The target was the bacterial acetyltransferase YpeA.

Target sequence: MKIRPFQPADEAGVIALWQACGLTRPWNDPHRDIQRKLGEQPELFLVATGADGALLGSAMVGFDGHRGWVYYLAVSPDHRRMAIGRALMHEAERLLTERGCPKINLLVRSSNAEVVAFYRRLGYTQDDVISLGRRLIHDT

Starting nanobody (VHH), numbered sequentially along the chain: QLQLVESGGGLVQAGGSLRLSCTASGSTLVSGWFRQGPGKEREFVAYILSSNGSTYYADSVKGRFTISRDNAKNTLYLQMNSLKSEDTAVYYCAAAQLTMGFRQVWGKGTRVTVSS

Backbone model:
């Protein structure tokens, strides 16, 4: 397994992976999300590939100067999900630490106990905060 | 292994229409169209998600092109209306197949030429 930056040729595979993981939403255009990320720290948009080049996972990582963020953590639905997810998060942590990032934040749907348990096993804890959002640009 | 075969390309006058087809030899999770014009890099055109049927388009084709899928025939379509000379390109069908991971597959392409 190799972890590397996203390349444009990966796009169809990455969007298929996101769809299989339930990460695509009608109000978000995944192509536009990818294009925006390619304009901002593209070296932190990660993919995991097998020895034969098959796409196994993704993680969209960013550092805003205060905190690191992980979006679109997706792992192929095969029998090695835990190991691939752990490897992607370890690489995200390494890259952000290199940049002097002191903390990673992420958001998990409150109904997704399995994903919460995954992050807790990696040492992540819930912050005492409320997440608020406002749509600025409509993709659709 | 997944095979993609495009058809439907040809010569058409500006303002005209063409319908491209792409037949897949197996199941796909995402199906999309890309194109490469003369002297340009390959660019995204449109795709459709298998899970919910959502469609997405490049800004340059929105409102003129329609992507659709016939699941019974395992065939992806691109209806191209109001064609312009800048739509001249080789059009490629792309998909991902789930095996031990996702394998991205491209067709060989079908040429579309839009004349003035």
């Amino acid at each position: 397994m190799k972890i590397r930056p996203f390349q444009p040729a990966d796009e169809a595979g990455v969007i298929a992976l996101w769809q299989a993981c339930g990460l695509t939403r009608p109000w978000n255009d995944p192509h536009r999300d990818i294009q925006r990320k390619l304009g901002e720290q593209p070296e932190l948009f990660l993919v995991a590939t097998g020895a034969d080049g098959a796409l196994l996972g993704s993680a969209m990582v960013g550092f805003d100067g205060h905190r690191g963020w992980v979006y679109y953590l997706a792992v192929s639905p095969d029998h090695r999900r835990m190991a691939i997810g752990r490897a992607l998060m370890h690489e995200a942590e390494r890259l952000l630490t290199e940049r002097g990032c002191p903390k990673i934040n992420l958001l998990v749907r409150s109904s997704n106990a399995e994903v919460v348990a995954f992050y807790r096993r990696l040492g992540y804890t819930q912050d005492d905060v409320i997440s608020l959002g406002r749509r600025l640009i409509h993709d659709t | 292994q997944l095979q993609l075969v495009e058809s439907g390309g040809g010569l058409v006058q500006a303002g005209g229409s063409l319908r491209l087809s792409c037949t897949a030899s197996g199941s796909t999770l995402v199906s999309g169209w890309f194109r490469q014009g003369p002297g340009k890099e390959r660019e995204f055109v449109a795709y459709i998600l298998s899970s919910n049927g959502s469609t997405y388009y490049a800004d340059s084709v929105k409102g003129r092109f329609t992507i659709s899928r016939d699941n019974a025939k395992n065939t992806l379509y691109l209806q191209m209306n109001s064609l312009k000379s800048e739509d001249t390109a080789v059009y490629y069908c792309a998909a991902a197949q789930l095996t031990m991971g996702f394998r991205q597959v491209w067709g060989k392409g079908t040429r579309v030429t839009v004349s003035s």

All structures and outcomes described here were predicted rather than measured, and real binding may differ.

## Variant 1: L49I/F102M

Binder Leu49 lay against target Gln19 and Thr24, while binder Phe102 covered a largely nonpolar target patch of Ala16, Leu17, Ala20, Leu55, Ser76 and Pro77. With L49I/F102M the ranking hardly moved, so the starting sequence remained the working design.

Ile49 kept only Gln19. Met102 left Ala20, Ser76 and Pro77, but reached target Gly13 and formed a backbone hydrogen bond with Leu55. Binder Leu29 and Ser51 lost contacts with Gln19. These similarly hydrophobic replacements probably preserved enough of the fit.

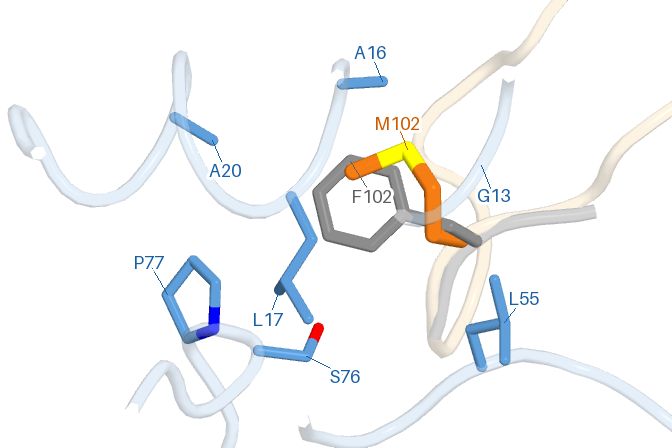
F102M, with the old side chain gray, the new one orange, and target residues including Ala16, Leu17 and Leu55 blue. Here and below, any dashes link polar atoms that lie close in one sampled model; the text counts only contacts that most of the models share.

## Variant 2: L49T/F102W

L49T/F102W put a small polar residue beside target Gln19 and Thr24 and a larger ring at the nonpolar patch. It ranked lower. No reliable pose emerged, so lost hydrophobic packing and crowding by tryptophan were only possible explanations.

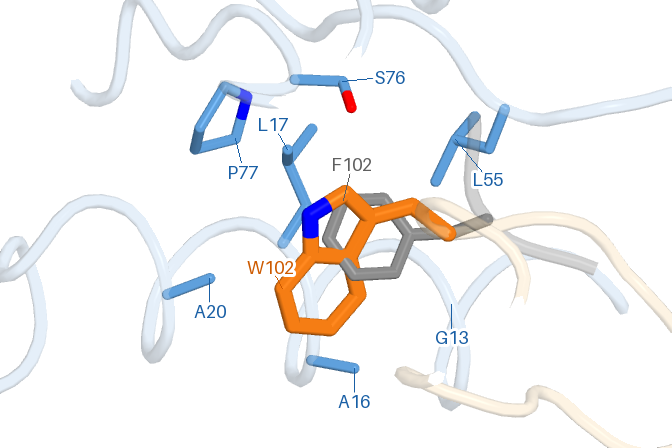
F102W with target Ala16, Leu17, Ala20, Leu55 and Pro77.

## Variant 3: Y47F/Y56E

Binder Tyr47 touched target Ile15 and His31 and hydrogen-bonded to Asp29 and the His31 backbone. Binder Tyr56 rested on target Asp29 and Pro30. Y47F/Y56E was predicted to weaken binding. The new contacts were uncertain, but removing a hydroxyl or bringing a negative charge near Asp29 could have been costly.

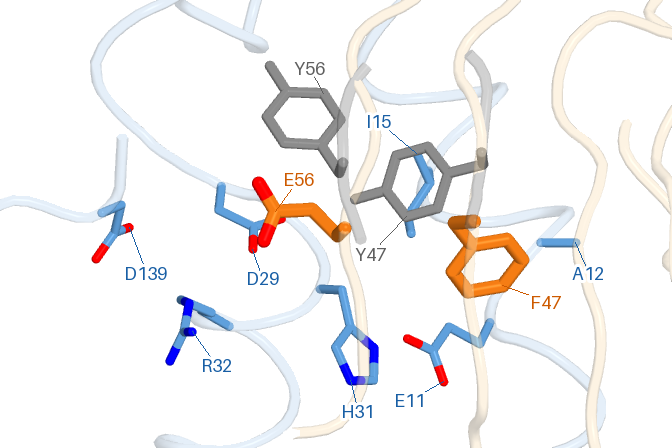
Y47F/Y56E with target Ile15, Asp29, His31 and Arg32.

## Variant 4: L49S/G101T

L49S/G101T shortened the leucine against target Gln19 and Thr24 and replaced binder Gly101, which only grazed target Ala54 and Leu55. The predicted effect was negative, and the binder could not be placed with confidence. Serine may have offered too little nonpolar surface, or threonine may have restricted the loop.

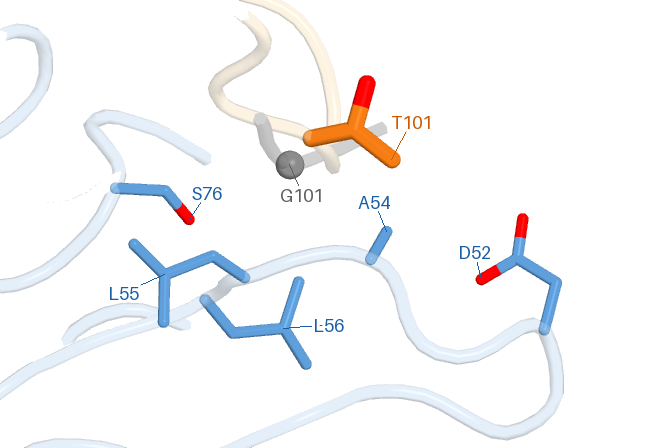
G101T with target Asp52, Ala54 and Leu55.

## Variant 5: L98R/R103A

Binder Leu98 touched target Pro77, and binder Arg103 lay against target Ala54 while forming a salt bridge with Asp52. L98R/R103A was expected to be a weaker binder. Although the pose was unresolved, alanine could not have kept that salt bridge, a plausible cause of the decline.

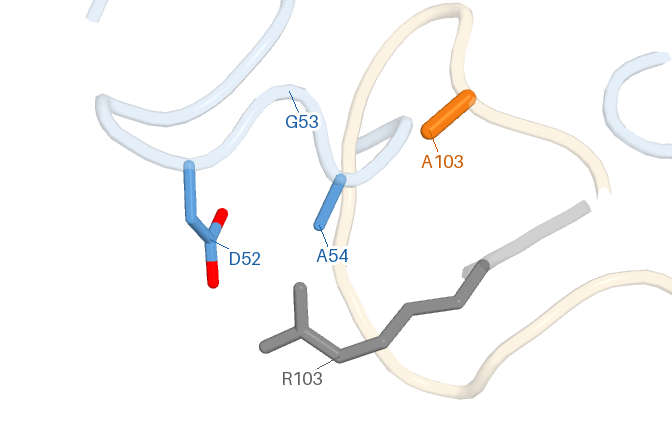
R103A laid onto the earlier design's pose, with target Asp52, Gly53 and Ala54.

## Variant 6: S50Q/G101W

S50Q/G101W enlarged binder Ser50, whose backbone hydrogen-bonded to target Gln19, and the glycine near target Ala54 and Leu55. The variant was inferior by the score and gave no dependable structure of the complex. Either larger side chain might have lacked room.

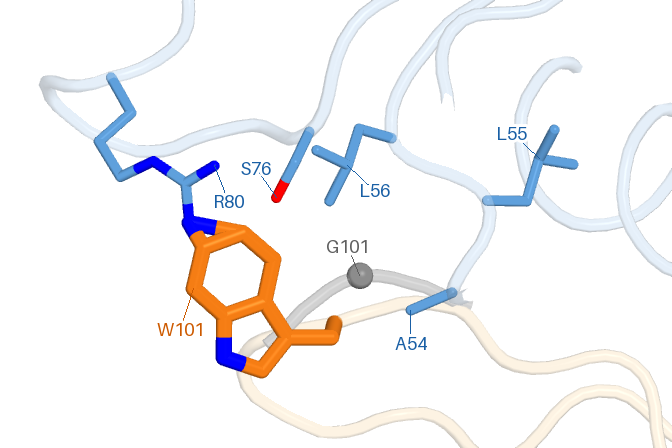
G101W with target Ala54, Leu55, Ser76 and Arg80.

## Variant 7: F102L/R103H

F102L/R103H replaced both the ring on the target's nonpolar patch and the arginine paired with target Asp52. It ranked below the working design, with its placement in doubt. Leucine perhaps covered less of the patch, and the shorter, mostly neutral histidine was probably a poor partner for aspartate.

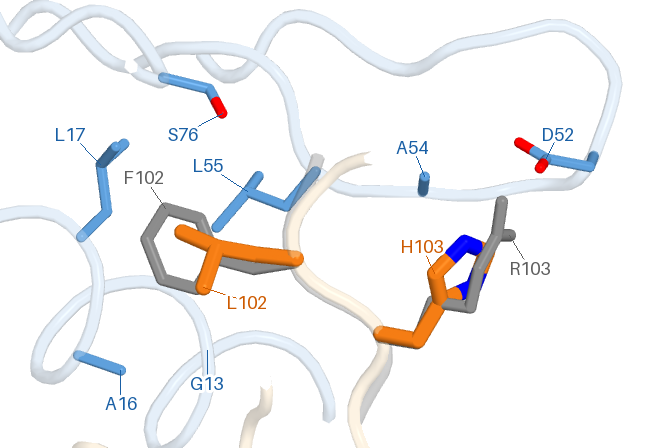
F102L/R103H with target Leu17, Asp52, Ala54 and Leu55.

## Variant 8: L49F/S50T

Binder Leu49 and Ser50 both met target Gln19, and the leucine also reached Thr24. Weaker binding was predicted for L49F/S50T. Its contacts could not be assigned reliably, though an aromatic ring next to a branched residue may have crowded this site.

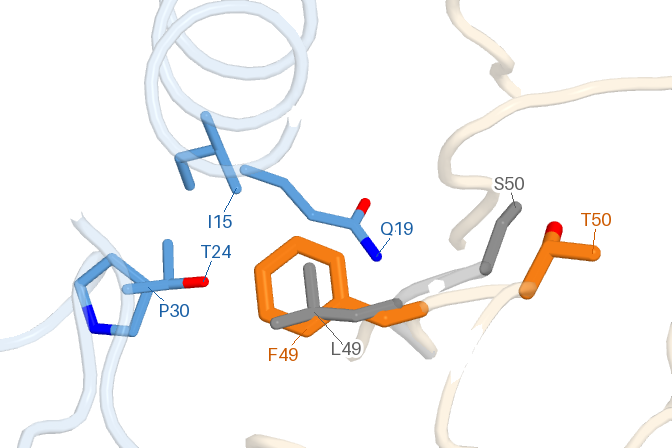
L49F/S50T with target Ile15, Gln19, Thr24 and Pro30.

## Variant 9: G101A/F102G

G101A/F102G added a methyl group near target Ala54 and Leu55 and removed the ring covering the nonpolar patch. The predicted effect was negative. With no trustworthy pose, lost hydrophobic burial was a reasonable guess, although moving the glycine could also have reshaped the loop.

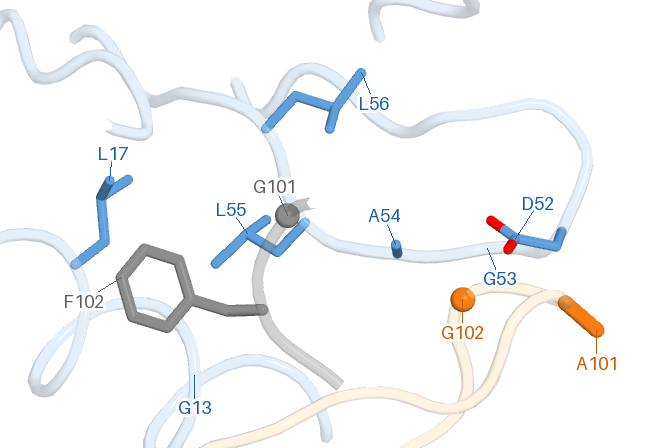
G101A/F102G overlaid on the earlier design's pose, with target Gly13, Leu17, Ala54 and Leu55.

## Variant 10: F102I/R103A

F102I/R103A exchanged the same ring for a branched aliphatic side chain and truncated the partner of target Asp52. This variant ranked lower, and its binding geometry remained unclear. Poorer coverage of the patch, the missing charge, or both may have mattered.

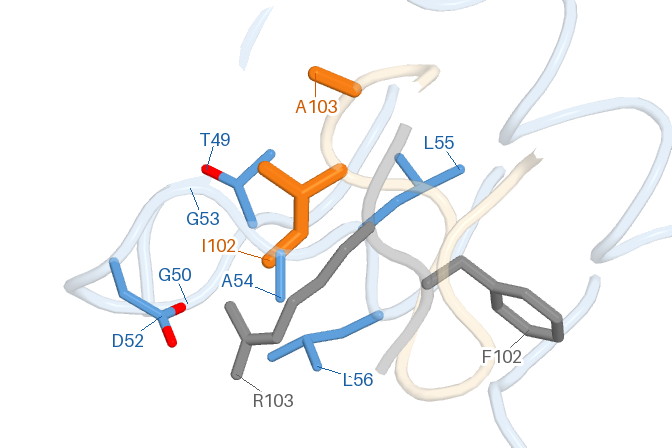
F102I/R103A laid onto the earlier design's pose, with target Asp52, Ala54 and Leu55.

## Variant 11: L49R/Y56D

L49R/Y56D introduced charges where binder Leu49 met target Gln19 and Thr24 and binder Tyr56 met target Asp29 and Pro30. The pair was predicted to weaken binding. No convincing pose was found, but partial burial of arginine or repulsion between the aspartates could have been responsible.

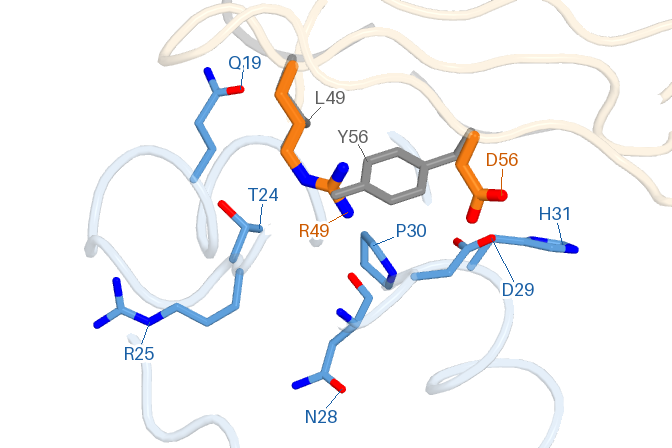
L49R/Y56D overlaid on the earlier design's pose, with target Gln19, Thr24, Asp29 and Pro30.

## Variant 12: L98R/Q104T

Binder Leu98 rested on target Pro77, while binder Gln104 touched target Ala12 and hydrogen-bonded to the backbones of Ala9 and Ala12. L98R/Q104T ranked far higher and became the working design.

Arg98 kept Pro77 and added packing and a salt bridge with target Asp78. Thr104 stayed against Ala12 and bonded to the backbones of target Ala9 and Gly13. Binder Arg103 also gained a hydrogen bond to the target Asp52 backbone. Arginine seemed to suit the acidic loop, and compact threonine the helix, but their contributions were not separated. In hindsight, R103A became the likelier problem in variant 5, which also contained L98R.

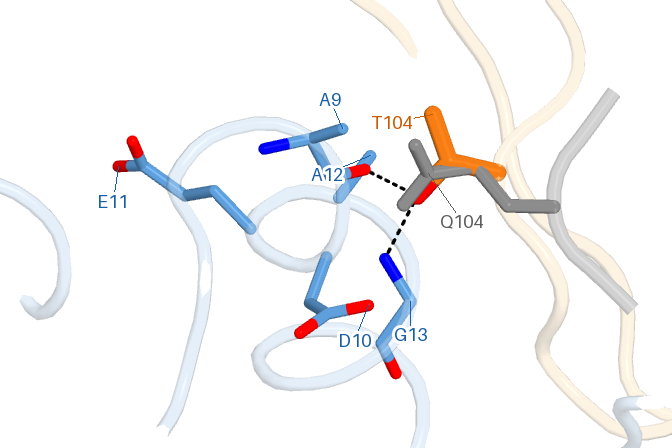
Q104T with target Ala9 through Gly13.

## Variant 13: S50T/T104Q

S50T/T104Q changed binder Ser50, now bonded to target Gln19 through both backbone and side chain, and restored glutamine beside target Ala9, Ala12 and Gly13. The predicted effect was about neutral, and neither substitution was kept.

Thr50 retained only the backbone bond, while binder Leu49 gained contact with Gln19. Gln104 touched Ala9 and Ala12 and bonded to the Ala12 backbone. Position 104 thus appeared to accept either polar residue, suggesting, without isolating it, a larger role for Arg98 in the preceding gain.

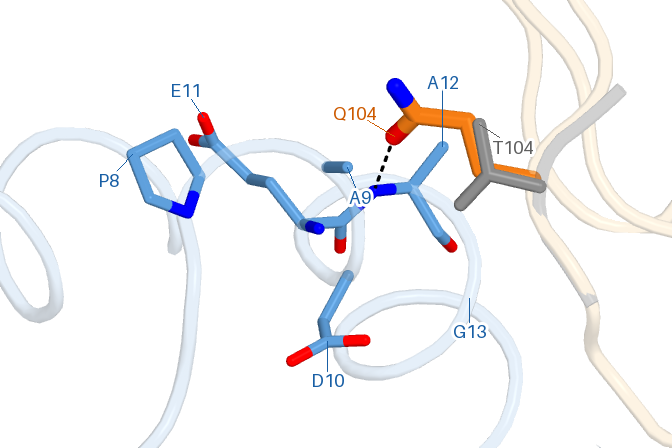
T104Q with target Pro8 through Gly13.

## Variant 14: Y56R/F102W

Binder Tyr56 lay on target Asp29 and Pro30, and binder Phe102 now covered target Gly13, Ala16, Leu17, Ala20, Leu55 and Pro77. Y56R/F102W was expected to be a much weaker binder.

Arg56 formed a salt bridge with Asp29 but left Pro30. Trp102 made a backbone hydrogen bond with Leu55 but stopped packing against it and Pro77. Binder Arg98 and Trp106 gained contacts with target Ser76 and Ala9, respectively. However, binder Leu29 and Ser50 lost their backbone bonds to target Gln19, and Leu49 left target Thr24. The substitutions probably shifted the binder, at a cost that the new salt bridge did not repay.

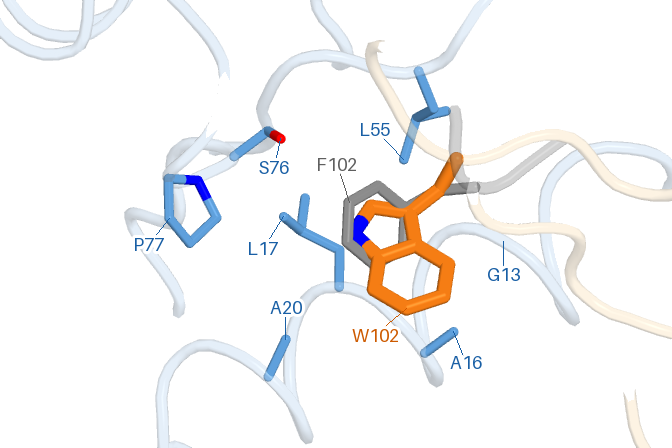
F102W with target Gly13, Ala16, Leu17, Ala20 and Leu55.

## Variant 15: Q97S/T99S

Q97S/T99S shortened the binder residues flanking Arg98, neither of which had a stable contact with the target. It was superior by the score and became the working design. Neither serine made a steady contact, although binder Leu49 gained packing against target Gln19. The contacts did not clearly explain the improvement, which may have come from a change in loop shape.

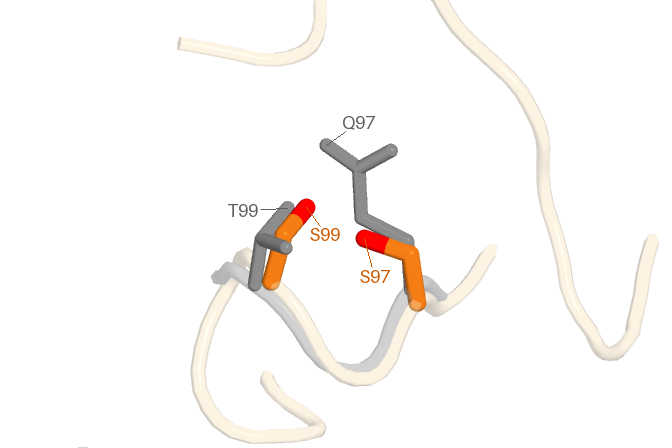
Q97S/T99S, with no target residue close enough to be drawn.

## Variant 16: S50T/A96V

Binder Ser50 hydrogen-bonded to target Gln19, and binder Ala96 touched target Ala12. S50T/A96V ranked lower and was not kept.

Val96 extended its packing to target Gly13 and Ala16, but Thr50 only brushed Gln19. Binder Ser51 lost its backbone bond to Gln19, and binder Thr104 lost its bonds to target Ala9 and Gly13. Since S50T had been tolerated in variant 13, the bulkier valine may have pushed the target helix away, alone or together with threonine.

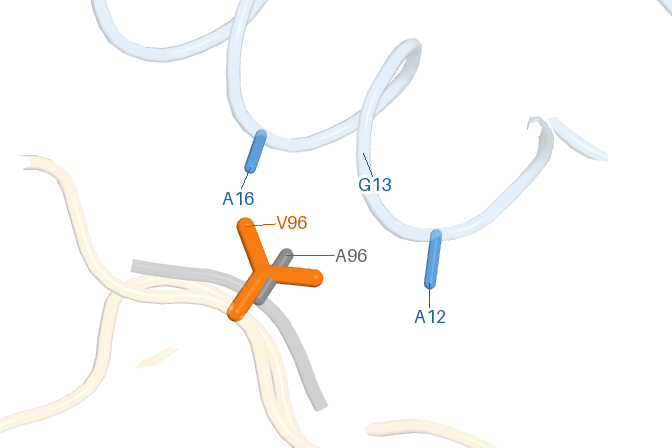
A96V with target Ala12, Gly13 and Ala16.

## What the predictions favored

The best design was variant 15, which carried Q97S/L98R/T99S/Q104T and ranked far above the start. Its interface was predicted with moderate confidence.

Final sequence: QLQLVESGGGLVQAGGSLRLSCTASGSTLVSGWFRQGPGKEREFVAYILSSNGSTYYADSVKGRFTISRDNAKNTLYLQMNSLKSEDTAVYYCAAASRSMGFRTVWGKGTRVTVSS

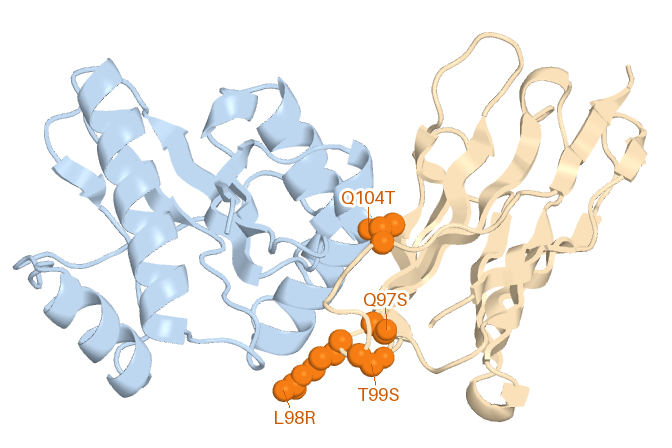
The final complex, with the target pale blue, the binder pale orange and the side chains that differ from the start as orange spheres.

The predictions favored hydrophobic residues of matched size: phenylalanine, or perhaps methionine, at binder position 102 on the patch around target Leu17 and Leu55, and leucine or isoleucine at 49 beside target Gln19. Binder arginines at 98 and 103 complemented target Asp78 and Asp52. Binder Ser50 and Ser51 hydrogen-bonded to Gln19, threonine or glutamine at 104 bonded to the target helix backbone, and tyrosines at 47 and 56 covered the region around target Pro30 and His31. Small residues were preferred in the rest of the binder's long loop, namely Ala96, Ser97, Ser99 and Gly101.

Because substitutions came in pairs, individual preferences remained inferences. The predictions argued against tryptophan, branched aliphatic residues or glycine at 102, polar or aromatic residues at 49, either charge at 56, removal of Arg103, and added bulk at 96 or 101.